Turandot M of Drosophila yakuba belongs to a family of secreted, stress-induced fly proteins. The site studied here lay mostly on its helices, where hydrophobic side chains sat among lysines and arginines, and extended onto a glycine-rich loop.

Target: ENDDEFATEKQRLLRVYGDSSVDEATRYRNVDDLVKFYDKYSTLLPLKPDLTQRAQDLVRRYKEESARVVLVDGAPAQGGFWLPLVKLLIVQLGVEIASEGFKRAIES

Starting antibody Fv: VH: QVQLVQSGAEVKKPGASVKVSCKAFGYTFTDGAIHWVRQAPGQGLEWVGWIDPEFGWTRYAQKFQGRVTMTRDTSISTAYMELSRLRSDDTAVYYCAREPYDRLFDLDSWGQGTMVTVSS VL: DIQMTQSPSSVSASVGDRVTIACQASQYIYNELNWYQQRPGKAPQLLIYAASSLESGVPSRFSGSGSGTDFTLTINSLQPEDFATYYCQQAELDPYTFGGGTKLEIK

Co-folded model of the target and the binder:
């Protein structure tokens, strides 16, 4: 149920940000979903205390800039204000994938 | 002890390509991004781009877009930067540098640099 | 792109002096500013991250201050090994951009 939803959304977000062929407009469009994913599954995706504070600061900055963003072809005209947040969060998903592979290996 | 060791100096003609390597030691290679920064003789530092070693995600400075490709081979803890259609103003020392994922947003370890000379 | 303006471009000072180097960002970067030292013929080395945090192994005579757009690197009691070029660098937005450098020469 929630495990299926977690795994499905995780893989979708990893494809969006990890595939070099995905355009910037698509990556930007998914930032809200990435933030919601972390909020919804925060107990499964613990961050170190220092990274938690930086993530909160980056979410605040992202929301402030996004509220006044100008889009050109679906991507922000004013550059990559959202990229630091995505970078921080996506790294943590990579660590979680390795952990899941280990768990599945043990259960077999 | 974190250490980044780069490939040796290269001399190239205009129009050629160069591929510089950066081998990581002393940490798990996928626990930090690799940035590339260059420095022309007597000049300051210029950011070229970065790569995430786990997923291969890359970002390039606009002036290099279309001429630079960053790759990695996680099995040998090595990152690569390839710059094509070289011009004389690409003559520079090219550094790789690590951005640690447990802190982010700084370059805490640098390679020794690779001199790339482009001359006819 | 965020432009980083460093001043002065060079400074001559004596051993024991206090030296201050300024860095100004073209837009607000909070505390996302780093300082690097580059000795002649060597790679840059991180001194200060997050505007004021001292990197491990860096002597306590180095300090950083500032936030927003105006930042300062201070070297107290200058030593002969501090002859180098110093760069500020913002890490708020890609592309990470560097100041033009400040060359510190020992009199």
């Amino acid at each position: 149920e929630n495990d299926d939803e977690f795994a499905t959304e995780k893989q979708r977000l990893l494809r969006v940000y990890g595939d070099s062929s995905v355009d910037e407009a698509t990556r930007y469009r998914n930032v809200d979903d990435l933030v919601k994913f972390y909020d919804k599954y925060s107990t499964l995706l613990p961050l170190k205390p220092d990274l938690t504070q930086r993530a909160q600061d980056l979410v605040r900055r992202y929301k402030e800039e996004s509220a006044r963003v100008v889009l050109v072809d679906g991507a922000p005209a004013q550059g990559g204000f959202w990229l630091p947040l995505v970078k921080l969060l996506i790294v943590q998903l990579g660590v979680e994938i390795a952990s899941e592979g280990f768990k599945r290996a043990i259960e077999s | 002890q974190v250490q980044l060791v780069q490939s040796g100096a290269e001399v190239k003609k205009p129009g050629a390509s160069v591929k510089v390597s950066c081998k990581a030691f002393g940490y798990t290679f996928t626990d930090g991004a690799i940035h590339w920064v260059r420095q022309a003789p007597g000049q300051g530092l210029e950011w070229v781009g970065w790569i995430d070693p786990e997923f291969g995600w890359t970002r390039y400075a606009q002036k290099f877009q279309g001429r630079v490709t960053m790759t990695r081979d996680t099995s040998i803890s090595t990152a690569y930067m390839e710059l094509s259609r070289l011009r004389s103003d690409d003559t520079a020392v090219y550094y790789c540098a690590r951005e640690p994922y447990d802190r982010l947003f700084d370059l805490d370890s640098w390679g020794q640099g690779t001199m790339v000379t482009v001359s006819s | 792109d965020i432009q980083m303006t460093q001043s002065p471009s060079s400074v001559s000072a004596s051993v024991g002096d206090r030296v201050t180097i300024a860095c100004q960002a073209s837009q607000y970067i909070y505390n996302e500013l780093n300082w690097y030292q580059q000795r002649p013929g060597k790679a840059p080395q991180l001194l200060i991250y997050a505007a004021s945090s001292l990197e491990s192994g860096v002597p306590s005579r180095f300090s950083g201050s500032g936030s927003g757009t105006d930042f300062t690197l201070t070297i107290n009691s200058l030593q002969p090994e501090d002859f180098a070029t110093y760069y500020c660098q913002q890490a708020e937005l890609d592309p990470y951009t560097f100041g033009g450098g400040t060359k510190l020469e020992i009199k």

Binder residues are marked HC (heavy chain) or LC (light chain), and each chain is numbered sequentially. No experiment stands behind these structures or binding outcomes; all are predictions.

In the starting model, target K87 formed a salt bridge with HC E99 and lay against HC W50. LC E32 and LC E92 paired with target R54 and R61, respectively, while CDR-H2 and CDR-H3 supplied most of the hydrophobic packing. This design served as the first running best.

## Trial 1: HC L104->P and HC F105->Y

In CDR-H3, HC L104 touched target L88 and made a backbone hydrogen bond to target R54, while HC F105 rested on target R54, L58 and P84. Against the running best, the double variant's predicted binding was judged worse.

No reliable pose emerged. Proline may have distorted the loop, or the tyrosine hydroxyl may have suited its surroundings poorly; the effects could not be separated.

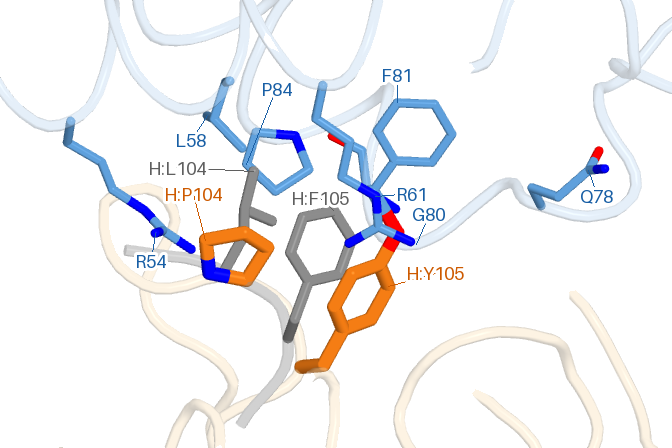
HC L104->P and HC F105->Y are shown near target R54, L58, R61, F81 and P84, with the old binder overlaid on the new pose (old side chains gray, new orange, target blue). Each close-up shows one of several predicted models, with close polar atoms joined by dashes; the text goes by what most predictions agree on, which may be fewer bonds.

## Trial 2: HC Y101->F and HC F105->Y

This pair removed a hydroxyl from HC Y101, which touched target V91, and added one to HC F105, beside target R54, L58 and P84. Modelled in complex with the target, the variant was seemingly a weaker binder.

Its placement was uncertain. HC F105->Y, common to both trials so far, was a plausible cause, although it was not tested alone.

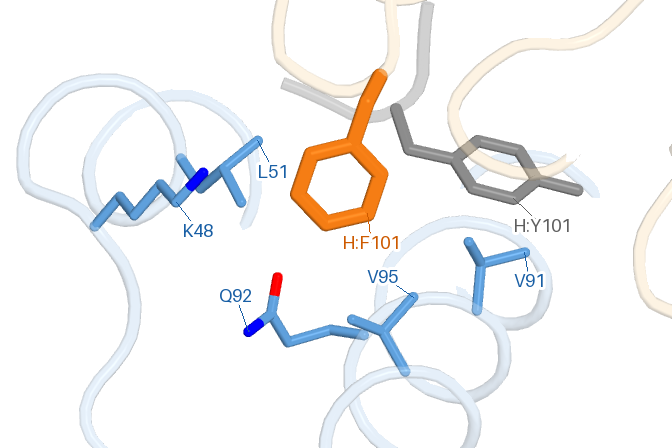
HC Y101->F is shown with target K48, L51, V91, Q92 and V95.

## Trial 3: LC Y30->S

LC Y30, in CDR-L1, lay against target R61. With serine there, the design ranked below the running best in predicted binding.

The new contacts could not be assigned. An aromatic ring offers arginine a broad face to lie on, which serine presumably could not replace.

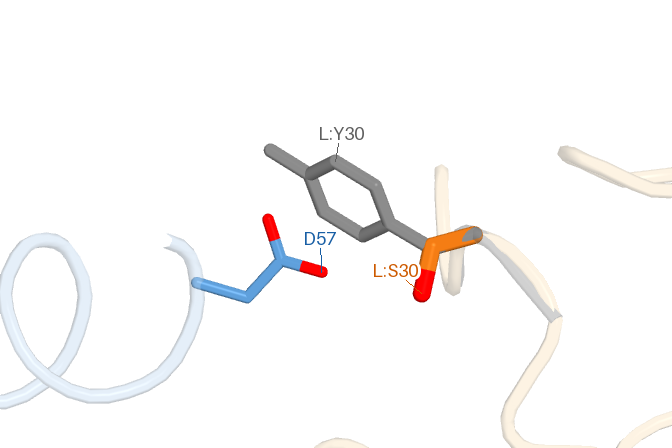
LC Y30->S is shown near target D57, with the old binder overlaid on the new pose.

## Trial 4: LC Y30->A

The same tyrosine beside target R61 was next replaced by alanine. Predicted affinity for the target worsened.

Again the pose was unresolved. Small polar and small nonpolar replacements had both lost ground, suggesting that the large ring mattered.

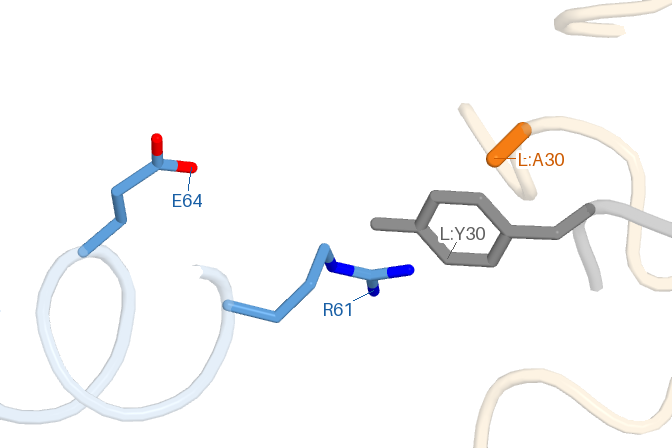
LC Y30->A is shown with target R61 and E64.

## Trial 5: HC L104->F

This substitution put an aromatic ring in place of the leucine that contacted target L88 and R54. It tended to leave computed binding alone, and leucine was retained.

The pose shifted, and HC F104 met target L51, L88 and V91. HC H35 gained a hydrogen bond to target K87, HC W57 moved from target K87 to L14 and G18, and HC R59 left target L83. The gains and losses apparently cancelled.

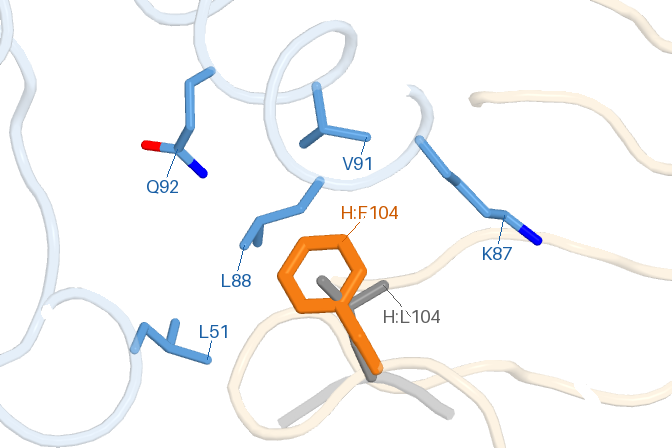
HC L104->F is shown with target L51, K87, L88, V91 and Q92.

## Trial 6: HC W50->I

HC W50, in CDR-H2, flanked target K87. With isoleucine, the modelled binder probably held the target less firmly.

No dependable structure resulted. A flat indole can cover a lysine's aliphatic stem and attract its charge, so the smaller, branched isoleucine may have been a poorer partner.

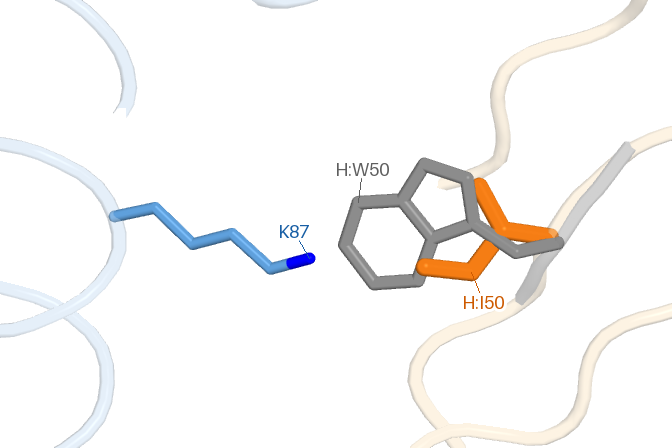
HC W50->I is shown beside target K87, with the old binder overlaid on the new pose.

## Trial 7: LC E92->F

Phenylalanine replaced the CDR-L3 glutamate that formed a salt bridge with target R61. Compared with the running best, its predicted binding was judged probably worse.

The binder could not be placed with confidence. In this background, the ring may have offered too little to repay the lost charge pair.

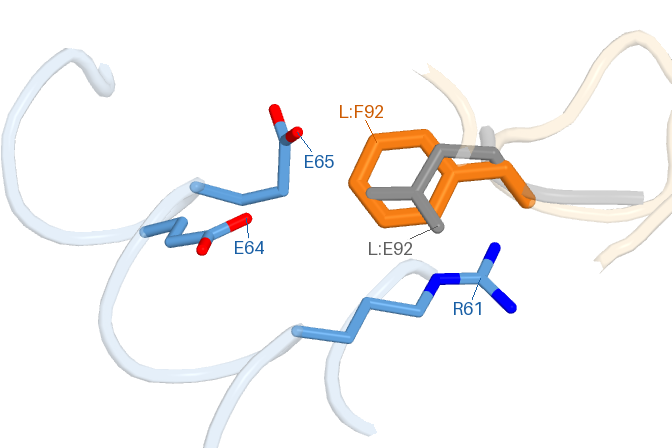
LC E92->F is shown near target R61, E64 and E65, with the old binder overlaid on the new pose.

## Trial 8: HC F55->W

HC F55, in CDR-H2, covered the hydrophobic patch of target L14, I90 and I97. Modelled with the target, the tryptophan variant was probably a weaker binder.

Its contacts remained uncertain, but the larger ring may have been hard to accommodate.

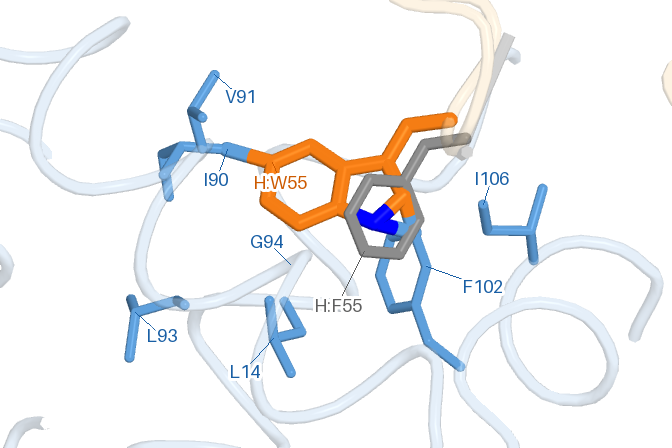
HC F55->W is shown with target L14, I90, V91, L93 and G94.

## Trial 9: HC L104->W

Tryptophan replaced the leucine next to target L88 and R54. The design ranked below the running best in predicted affinity.

It had no well-defined pose. Since phenylalanine had been tolerated with a shift, tryptophan plausibly exceeded the available room.

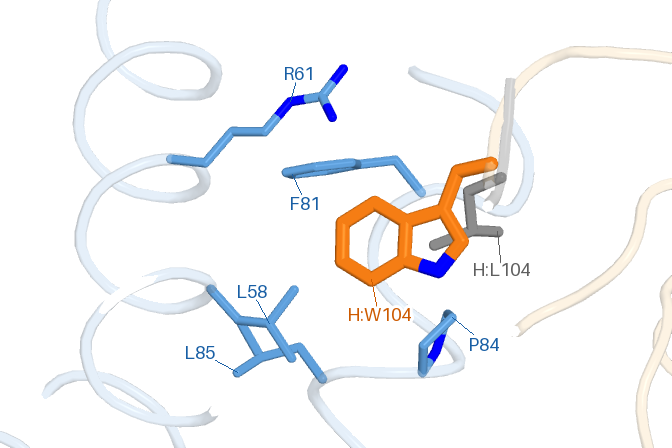
HC L104->W is shown near target L58, R61, F81, P84 and L85, with the old binder overlaid on the new pose.

## Trial 10: HC F55->E

An acidic side chain replaced the ring lying on target L14, I90 and I97. Predicted affinity was roughly maintained, and phenylalanine was kept.

With no trustworthy pose, contacts could not explain this tolerance. The position seemed more sensitive to added bulk than to lost hydrophobicity.

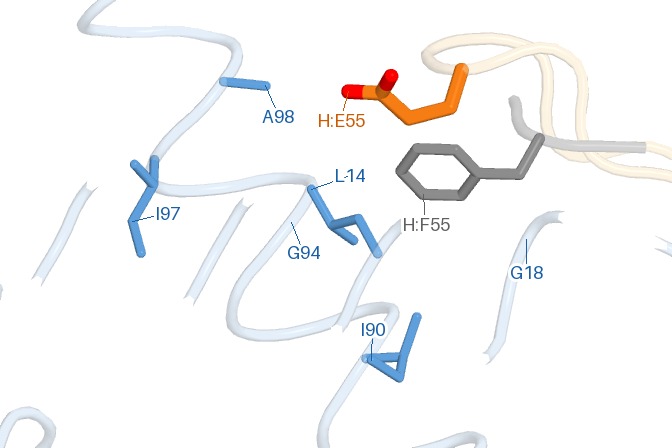
HC F55->E is shown with target L14, G18, I90, G94, I97 and A98.

## Trial 11: LC P95->V

LC P95, in CDR-L3, made no consistent contact with the target. Its substitution by valine improved computed binding, and the variant became the running best.

LC V95 made no steady contact either. Elsewhere, HC D102 gained a salt bridge to target K48 and HC F105 reached target K87, while HC R59 left target L83 and LC L93 left target F81. Removing proline's backbone constraint may have let neighbouring loops settle differently.

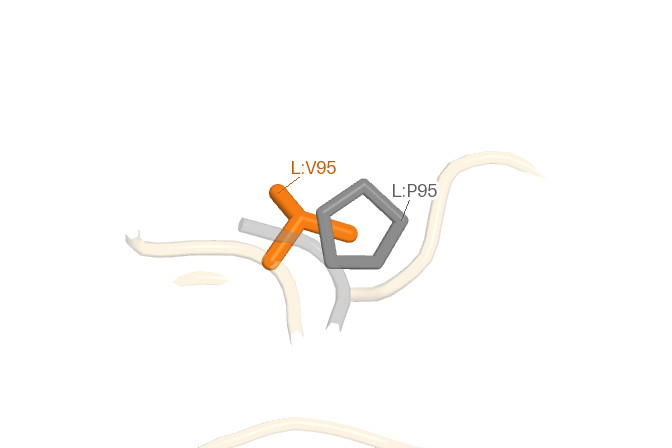
LC P95->V is shown with the old binder overlaid on the new pose and no target residue near enough to draw.

## Trial 12: HC D31->R

This substitution reversed the charge of a CDR-H1 residue that only grazed target V95. The binder was predicted to hold the target less firmly.

No clear pose was available to explain why. Added positive charge may have been unwelcome at a site already bearing lysines and arginines.

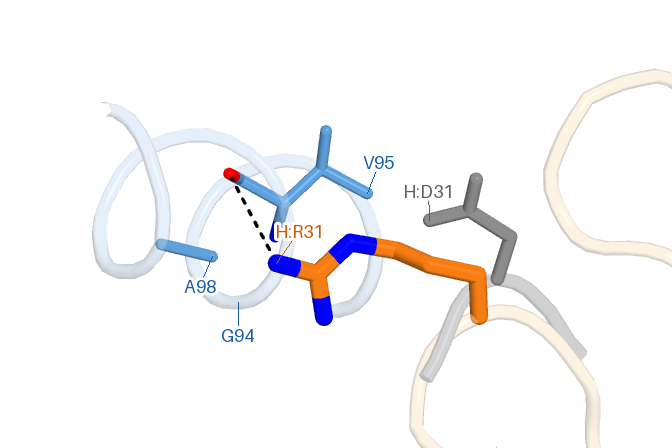
HC D31->R is shown with target G94, V95 and A98.

## Trial 13: LC E92->F and LC Y96->W

In the running best, LC E92 formed a salt bridge with target R61 and touched target P84. LC Y96, also in CDR-L3, hydrogen-bonded to target K87. The double variant's predicted binding was judged far better, and both substitutions were carried forward.

LC F92 lay against target F81, whereas LC W96 only brushed target K87. HC F105 gained contact with target L58, HC R103 lost its backbone hydrogen bond to target R54, and HC L104 left target V91. Aromatic packing on the target loop may have outweighed the lost polar contacts. Because LC E92->F alone had probably hurt, any benefit from it seemed to depend on LC V95, LC W96 or both.

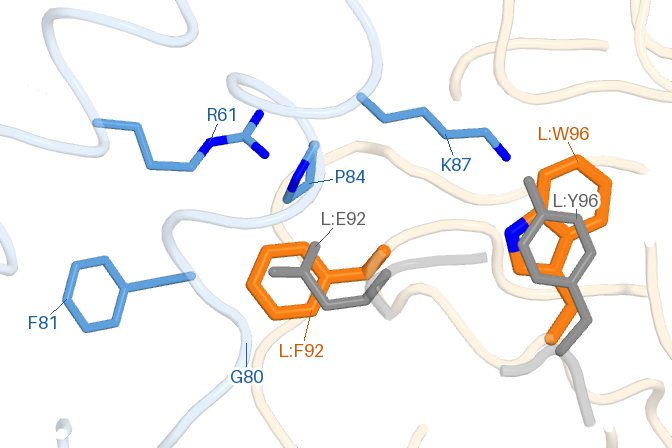
LC E92->F and LC Y96->W are shown with target R61, G80, F81, P84 and K87.

## Trial 14: HC Y101->F

HC Y101 touched target V91 and made a backbone hydrogen bond to target Q92. Modelled in the complex, the phenylalanine variant was seemingly a stronger binder and became the running best.

HC F101 kept those contacts and added target V95. HC T30, HC F55 and HC L104 gained contacts with target A98, I97 and V91, respectively, while HC F105 left target L58 and LC D94 left target L83. Without its hydroxyl, the ring probably suited the valines better. This deepened the suspicion of HC F105->Y in trial 2, although the background had changed.

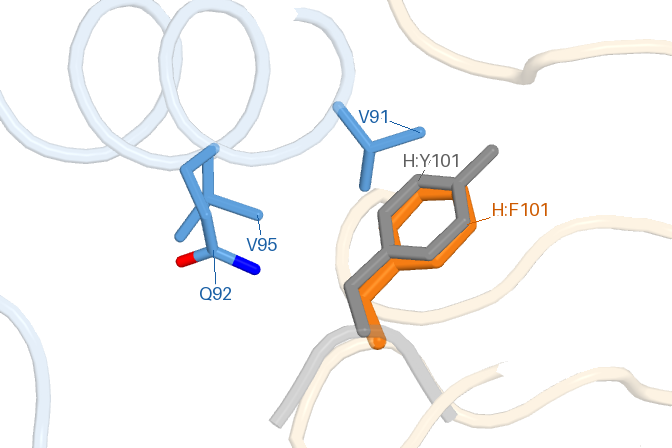
HC Y101->F is shown with target V91, Q92 and V95.

## The resulting design

The best design combined HC Y101->F with LC E92->F, LC P95->V and LC Y96->W. Its predicted binding was far better than the starting design's, and its interface was modelled confidently.

Final sequence: VH: QVQLVQSGAEVKKPGASVKVSCKAFGYTFTDGAIHWVRQAPGQGLEWVGWIDPEFGWTRYAQKFQGRVTMTRDTSISTAYMELSRLRSDDTAVYYCAREPFDRLFDLDSWGQGTMVTVSS VL: DIQMTQSPSSVSASVGDRVTIACQASQYIYNELNWYQQRPGKAPQLLIYAASSLESGVPSRFSGSGSGTDFTLTINSLQPEDFATYYCQQAFLDVWTFGGGTKLEIK

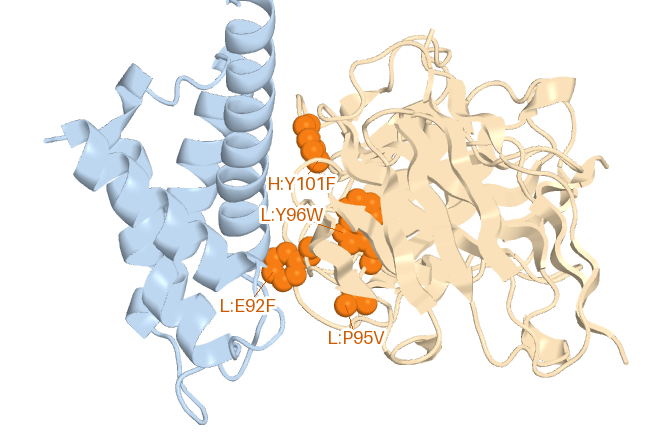
The whole final complex is shown with the target pale blue, the binder pale orange and the substituted side chains as orange spheres.

The predictions favored hydrophobic CDR-H3 side chains against the target helices: phenylalanine at HC 101 on target V91 and V95, leucine or phenylalanine at HC 104 on target L88 and V91, and phenylalanine at HC 105 on target R54, P84 and K87. The target's basic residues were met by acidic and aromatic partners, with HC E99 and HC W50 at target K87, LC E32 at target R54 and R61, and LC Y30 on target R61, hydrogen-bonded to target E65. Phenylalanine at LC 92 suited target G80 and F81 when accompanied by LC V95 and LC W96.

The predictions disfavored small residues at LC 30, tryptophan at HC 104, arginine at HC 31 and both pairs containing HC F105->Y. Less certainly, they also disfavored isoleucine at HC 50, tryptophan at HC 55 and LC E92->F on its own.